Nanobody mutations at the surface of a DUF5069 domain

The binder covers a patch of strands and adjoining loops on a DUF5069 domain-containing protein from Blastopirellula, a surface that mixes nonpolar side chains, acidic groups and accessible backbone.

Target sequence: MTDSDFFLDDGYFETGHISALDGVHGELHFVYRPMIHADKEAYYELAKRADVAPTTAIATFVTRHLQEWSLARPIEVEQVERLRPRLLERLFYIVMGEIASDQEATDLKN

Starting nanobody sequence: EVQLVESGGGLVQAGGSLRLSCVASGIITDDDGMAWYRQPPGNERDWVATIYKTALLYADSVKGRFTVSRDNAKNTLYLQMNSLEPEDTATYYCWDRRRQIWGQGTLVTVSS

Backbone model:
């Protein structure tokens, strides 16, 4: 049992995986910093603004919390906004800590 | 002006192994997300593996067979490829996300 099972300190990150959904989107592998409660509050404040599109608010916080992904495009709000909607929604909920990503294949070492 | 140069490609029999190297002309740190991509003949460039700090990510099609690693002291990224299949035939490219640069590629051909 590690400290990171309970606390999200600066510098902490997790790996994530979203399996391909046939006909909807490809697979995505990524590295992210999970949102803490203060991050969620900041997201809600941004999402309340009438001059910010809901997708832009989501993409802003996904971009802030992604450190790597399996796509060649840069991790920027403009690119994140262009993800297929179902993929962006899943990615956002994983970053928020609301759902777990898909399980990794069992053979990661050796 | 950083450049990436891949090497280690060649012809190998199915079931064999090959180790690719990617040498950067500049300093690579753990904050540099580095990746391998591959382009099969007549197809799009597909993601293969990524290393970022301690995280190692693999495409589902190569997990368990390929291992990405790096040696920051040598500014070198590696891809160890085991249990090679004809479907692994492609030009393999090194990618640096922070700098948005590609290497020129190294051809891997897996024969039956």
């Amino acid at each position: 049992m590690t400290d990171s099972d309970f606390f999200l300190d600066d510098g902490y990150f997790e790996t994530g995986h979203i399996s391909a959904l046939d006909g909807v989107h490809g697979e995505l592998h990524f590295v992210y910093r999970p949102m803490i409660h203060a991050d969620k509050e900041a997201y809600y404040e941004l999402a309340k603004r009438a001059d910010v599109a809901p997708t832009t608010a989501i993409a802003t916080f996904v971009t802030r919390h992604l450190q790597e992904w399996s796509l060649a495009r840069p991790i920027e709000v403009e690119q994140v906004e262009r993800l297929r909607p179902r993929l962006l929604e899943r990615l956002f909920y994983i970053v928020m800590g609301e759902i777990a990503s898909d399980q990794e294949a069992t053979d990661l070492k050796n | 002006e950083v450049q990436l140069v891949e090497s280690g490609g060649g012809l190998v029999q199915a079931g064999g192994s090959l180790r690719l190297s990617c040498v950067a002309s500049g300093i690579i740190t753990d904050d540099d997300g580095m990746a391998w991509y591959r382009q099969p003949p007549g197809n799009e460039r597909d993601w293969v593996a990524t290393i970022y700090k301690t995280a190692l990510l693999y495409a589902d099609s190569v997990k368990g067979r390929f291992t990405v690693s790096r040696d920051n002291a040598k500014n070198t990224l590696y891809l160890q490829m085991n249990s090679l299949e004809p479907e692994d035939t492609a030009t393999y490219y090194c990618w640096d996300r922070r700098r948005q640069i590609w290497g020129q590629g190294t051809l891997v051909t897996v024969s039956s």

Residues are numbered sequentially along each chain, not by an antibody scheme. The nanobody's CDR2 lies across the target's strands around Thr15, His29 to Val31, Gln67 and Glu68, and reaches Phe13 in a loop. CDR3 and the framework meet the target loop from Ser70 to Pro74, with further framework contacts at Glu27 and Glu104. All structures and binding outcomes here are computational estimates, and none has been measured. Each round mutates the reference, the best nanobody so far, and is compared with it.

1. Per the model, G33Y+R97A probably impairs recognition of the target severely. In the reference, Gly33 of CDR1 only grazes the target's Glu68, while Arg97 of CDR3 forms a salt bridge with that glutamate and lies against Ile75. The variant has no reliable bound structure. Alanine cannot pair with the acid and tyrosine may crowd it, but the two effects cannot be separated.

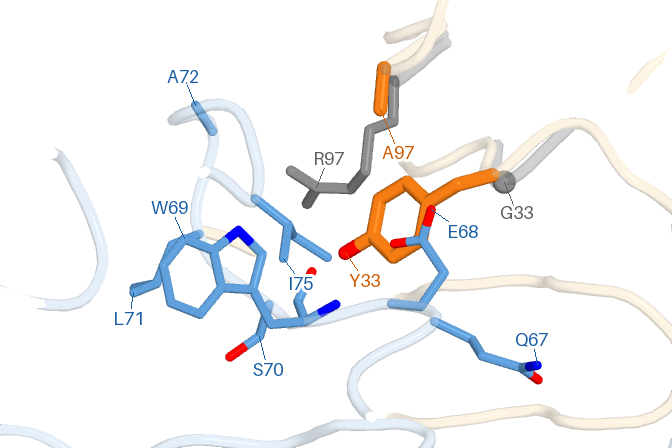
G33Y+R97A overlaid on the reference pose near Glu68 and Ile75, with old side chains gray, new ones orange and target residues blue. Only one of the repeated predictions is pictured each time, with dashes for its possible hydrogen bonds; the text counts only contacts that most of the models share.

2. R97M+Q100I makes predicted binding much weaker. Two polar CDR3 residues, Arg97 at the target's Glu68 and Gln100 against its Pro74, become hydrophobic, and the complex can no longer be modelled with confidence. Methionine keeps much of arginine's reach, but may leave the carboxylate covered without a polar partner.

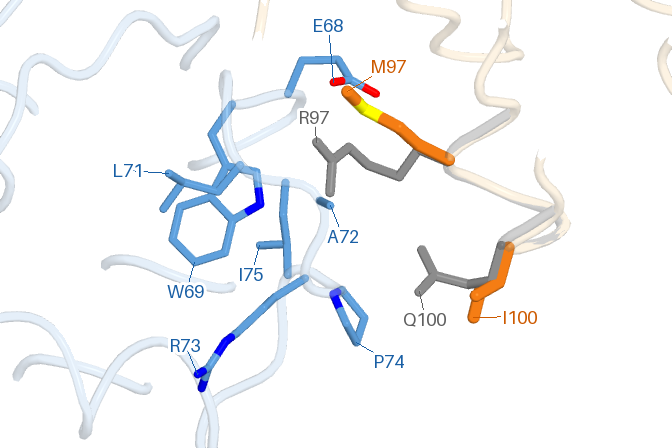
R97M+Q100I overlaid on the reference pose beside target Glu68, Pro74 and Ile75.

3. The likely effect of L57S+Q100V is that predicted binding gets far weaker. Leu57 of CDR2 rests on the target's Thr15, His29, Phe30 and Val31, a surface that small, polar serine would cover poorly. Valine also replaces the glutamine at Pro74. No dependable pose emerges to show which matters more.

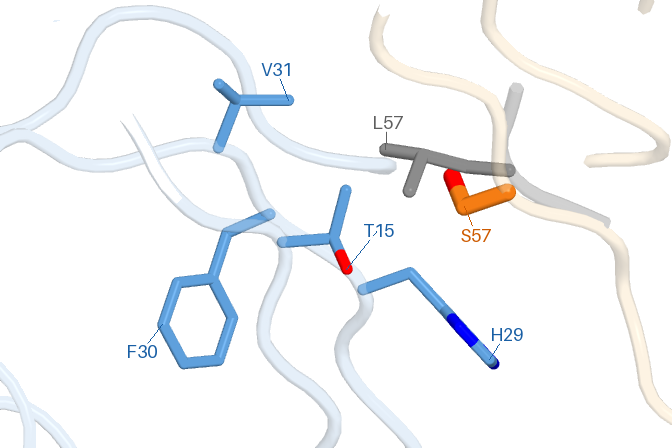
L57S overlaid on the reference pose at target Thr15, His29, Phe30 and Val31.

4. Per the model, K53R probably leaves recognition of the target intact. Arginine lies against the target's Phe13 just as lysine does, plausibly because both offer a long aliphatic stem ending in a positive charge. The reference keeps Lys53.

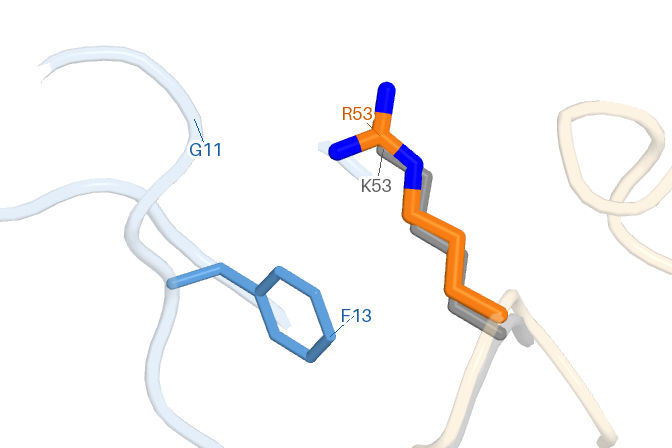
K53R beside target Gly11 and Phe13.

5. Y52D+K53W makes binding much weaker in the prediction. The nanobody's Tyr52 ordinarily covers the target's Val31, Gln67 and Glu68. Aspartate removes that ring and would bring negative charge near Glu68, while tryptophan adds bulk at Phe13. Either could explain why the variant finds no convincing placement.

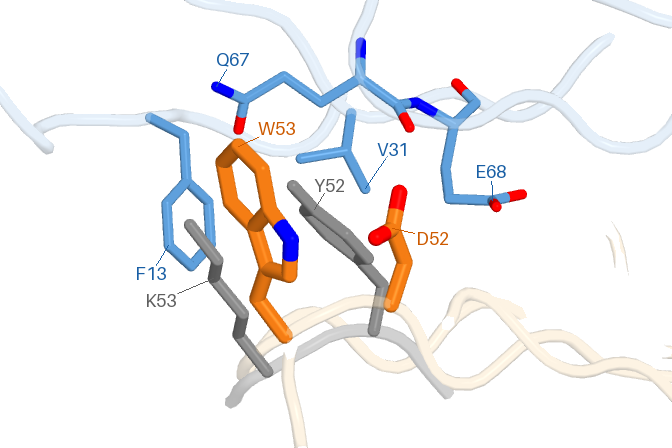
Y52D+K53W overlaid on the reference pose near target Phe13, Val31, Gln67 and Glu68.

6. The expected effect of G33L+L57R is that binding gets far weaker. Leucine would set a nonpolar branch beside the target's Glu68, and arginine would put a charge on the strand surface around Val31 that Leu57 covers. These remain inferences, since the variant's pose is uncertain.

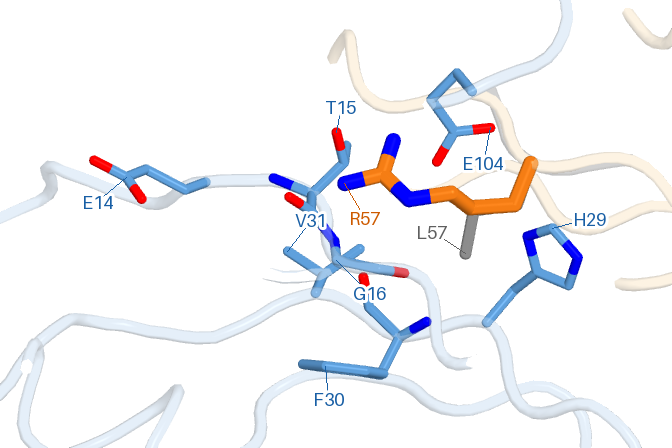
L57R overlaid on the reference pose among target Thr15, His29, Phe30 and Val31.

7. Per the model, R97T+Q100N probably enhances recognition of the target. Thr97 trades the salt bridge for a hydrogen bond to the target's Glu68, and Asn100 still rests on Pro74. The nanobody's Tyr37, Tyr52 and Trp95 gain packing on Leu71, Phe13 and Arg73 respectively, while backbone hydrogen bonds involving the target's Ser70, His29 and Glu27 disappear. Neither mutation can be credited alone, but an uncharged polar partner seems acceptable to Glu68. This variant becomes the reference.

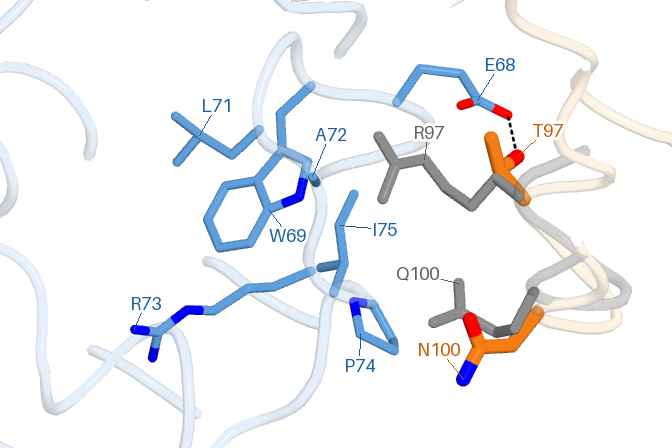
R97T+Q100N beside target Glu68 and the stretch from Leu71 to Ile75.

8. G33S+K53R makes modelled binding much weaker. Ser33 donates a hydrogen bond to the target's Glu68, Arg53 stays on Phe13, and the nanobody's Arg98 reaches the backbone of Gln67. Against this, Tyr37 leaves the target's Leu71 and Tyr52 leaves Phe13. These modest changes do not readily explain so large a drop.

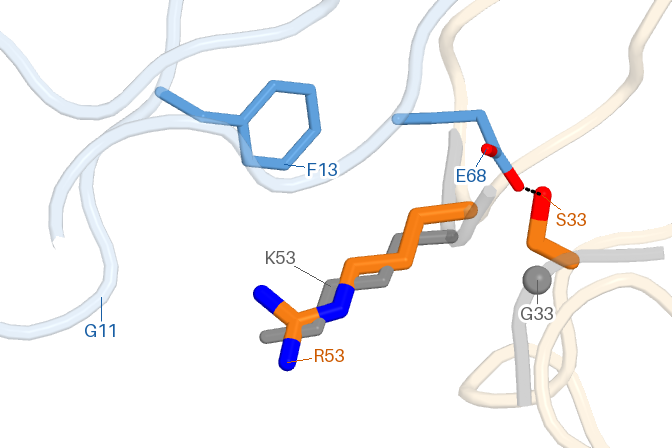
G33S+K53R with target Gly11, Phe13 and Glu68.

9. The likely effect of W95M is that computed binding gets weaker. Trp95 of CDR3 spreads over the target's Ala72, Arg73 and Pro74, whereas methionine only brushes Ala72. The nanobody's Tyr37 also loses its hydrogen bond to the Ala72 backbone. A broad, rigid ring appears to support this loop better than a flexible chain.

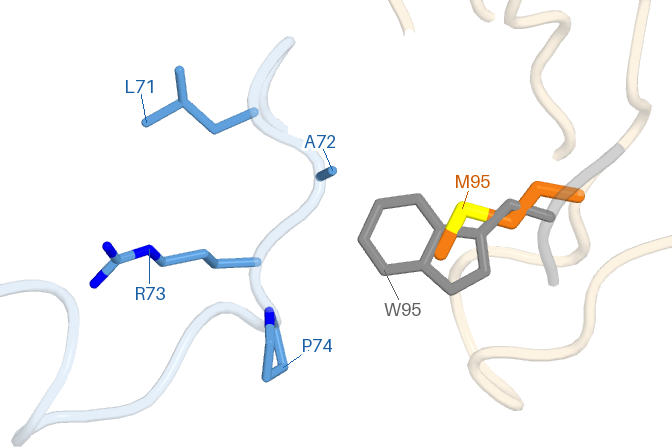
W95M against the target loop from Leu71 to Pro74.

10. Per the model, G33K+N100V probably impairs recognition of the target severely. Lysine might complement the target's Glu68 in charge, but it needs far more room than glycine, and valine replaces the amide resting on Pro74. With no trustworthy complex, the cause stays open.

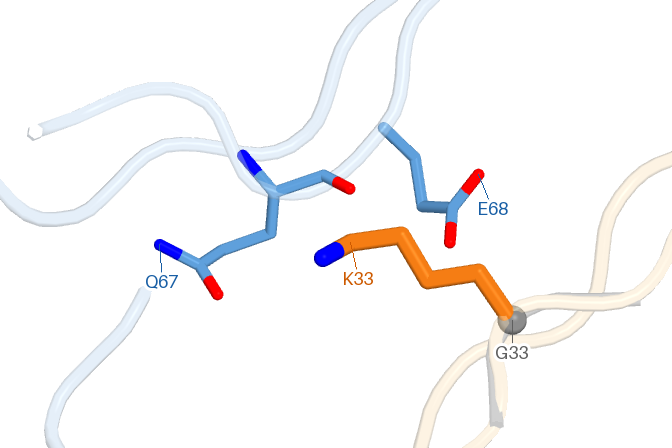
G33K overlaid on the reference pose beside target Gln67 and Glu68.

11. K53V+Y58N makes predicted binding much weaker, and the bound arrangement is left unresolved. Valine may be too short to reach the target's Phe13 as Lys53 does. Tyr58 has only a marginal contact with His29 in this reference, so any cost of replacing it might be indirect, through the shape of CDR2.

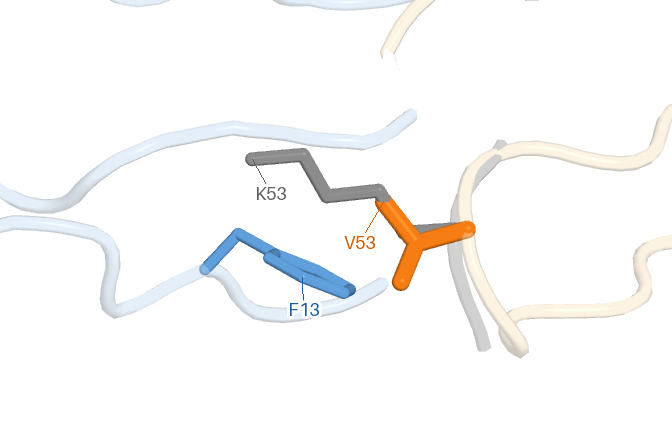
K53V overlaid on the reference pose next to target Phe13.

12. The expected effect of A59L+T97R is that binding gets stronger. Leu59 packs against the target's Glu27, where alanine has no steady contact. The restored Arg97 regains its salt bridge to Glu68 and now also hydrogen-bonds to the backbone of Trp69, Leu71 and Arg73, as suits a guanidinium group with several donors. The nanobody's Tyr58 recovers its backbone bond to His29 and Asp60 engages His17 and Glu27, although Tyr37 leaves Leu71 and Tyr52 leaves Phe13. The gain belongs to the pair, which joins Asn100 in the new reference.

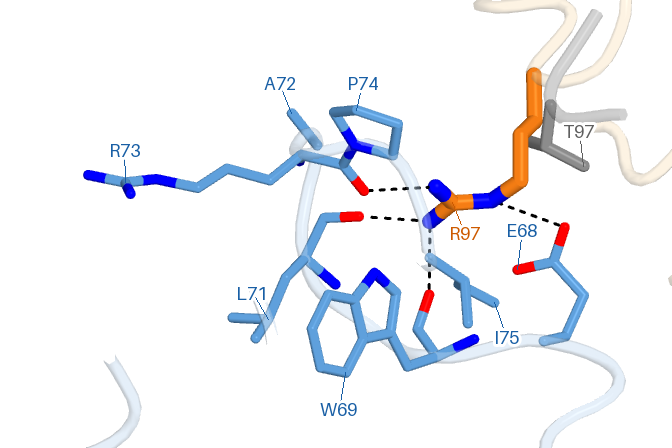
T97R with target Glu68, Trp69, Leu71 and Arg73.

13. Per the model, G33S+R97F probably impairs recognition of the target greatly. Serine adds a hydroxyl near the target's Glu68, but phenylalanine can supply neither the salt bridge nor the backbone hydrogen bonds of Arg97. That loss is a plausible reason why no credible pose is found, though it is not isolated.

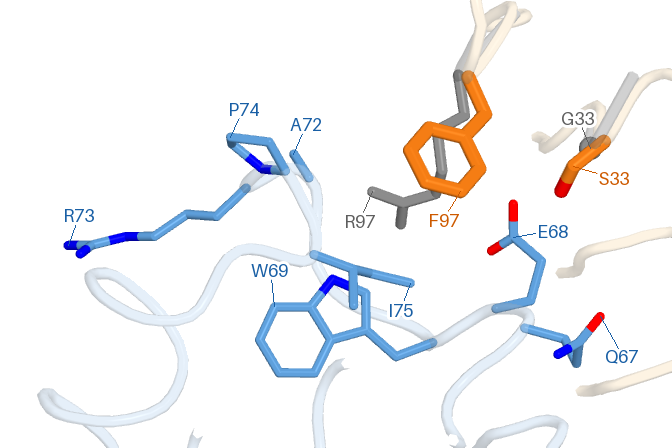
G33S+R97F overlaid on the reference pose near target Glu68, Trp69 and Arg73.

14. G33N+Y52H makes binding far weaker by prediction. Tyr52 here covers the target's Val31, Gln67 and Glu68 and hydrogen-bonds to Gln67. Histidine's smaller ring may fall short of these contacts, while asparagine adds volume beside Glu68. The variant's contacts are too uncertain to decide between them.

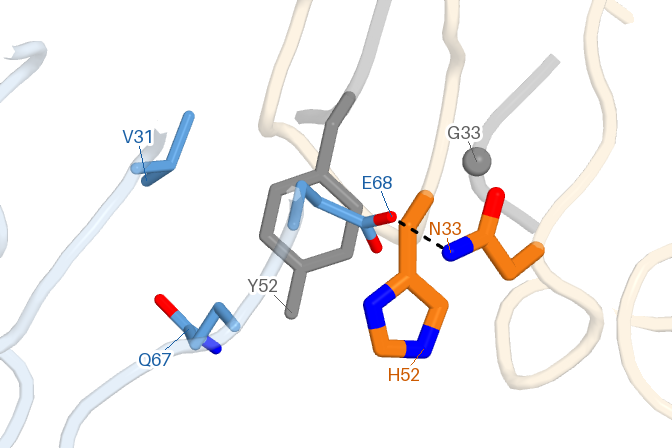
G33N+Y52H near target Val31, Gln67 and Glu68.

15. The likely effect of G33R+K53L is that modelled binding gets much weaker, with no well-defined complex. Arg33 would approach the target's Glu68, which Arg97 already occupies, perhaps causing crowding and repulsion. Leu53 could suit Phe13 chemically, but lacks lysine's length and charge.

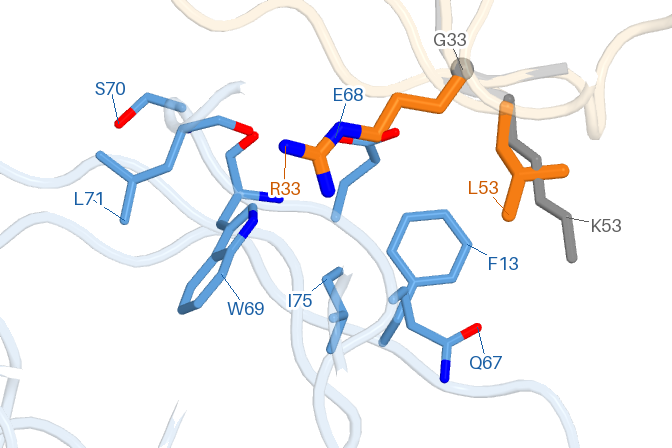
G33R+K53L overlaid on the reference pose near target Phe13, Gln67 and Glu68.

16. Per the model, G33S probably enhances recognition of the target. Serine turns glycine's glancing contact with the target's Glu68 into a hydrogen bond, which seems to outweigh the loss of Tyr37 packing on Ala72 and of the Tyr52 bond to Gln67. The same mutation accompanies large predicted losses in rounds 8 and 13, so its value apparently depends on context: here both Lys53 and Arg97 are present. It is carried forward.

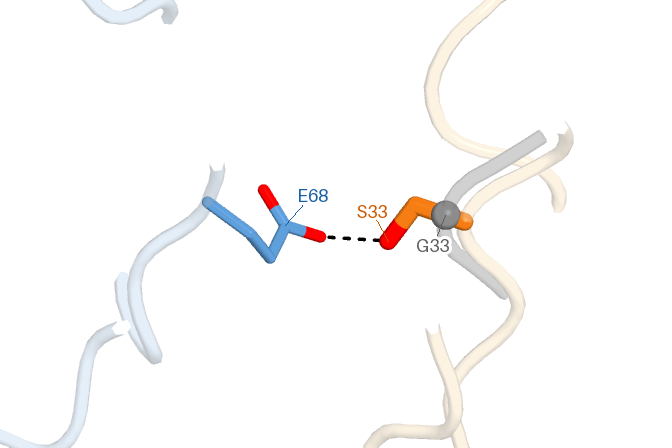
G33S beside target Glu68.

The best design overall carries G33S+A59L+Q100N relative to the start. It has a confidently modelled interface and is predicted to bind far better than the starting nanobody.

Final nanobody sequence: EVQLVESGGGLVQAGGSLRLSCVASGIITDDDSMAWYRQPPGNERDWVATIYKTALLYLDSVKGRFTVSRDNAKNTLYLQMNSLEPEDTATYYCWDRRRNIWGQGTLVTVSS

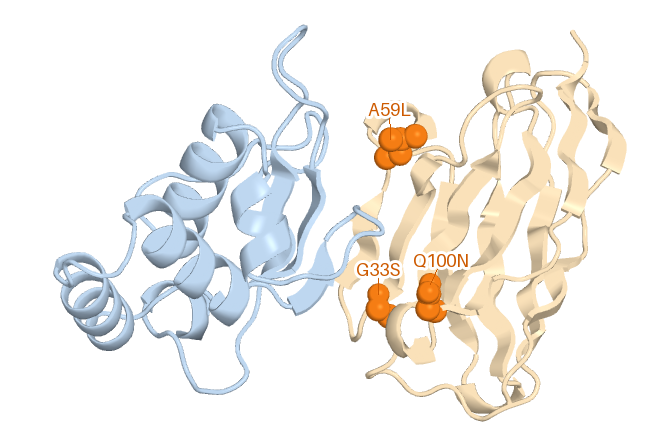
The final complex, with the target pale blue, the nanobody pale orange and the side chains that differ from the start as orange spheres.

The predictions favor a binder that gives the target's Glu68 polar partners: a small hydroxyl at position 33 and, at 97, an arginine that also reaches the loop backbone, although threonine serves there in one context. They favor tryptophan at 95 against Ala72, with framework Tyr37 bonding to that residue's backbone. Across the strands, the preferred arrangement has Tyr52 over Val31, Gln67 and Glu68, Leu57 on Thr15 and His29 to Val31, and framework Trp47 on His29 and Ser70. A long basic side chain at 53 lies on Phe13, and leucine at 59 meets Glu27. Asparagine at 100 is retained, though it has no clear final contact.

The predictions disfavor methionine at 95. They also disfavor side chains larger than serine at 33, nonpolar residues at 97 or 100, and replacement of Tyr52 or Leu57, but these warnings come from paired mutations and apply less certainly to any single position.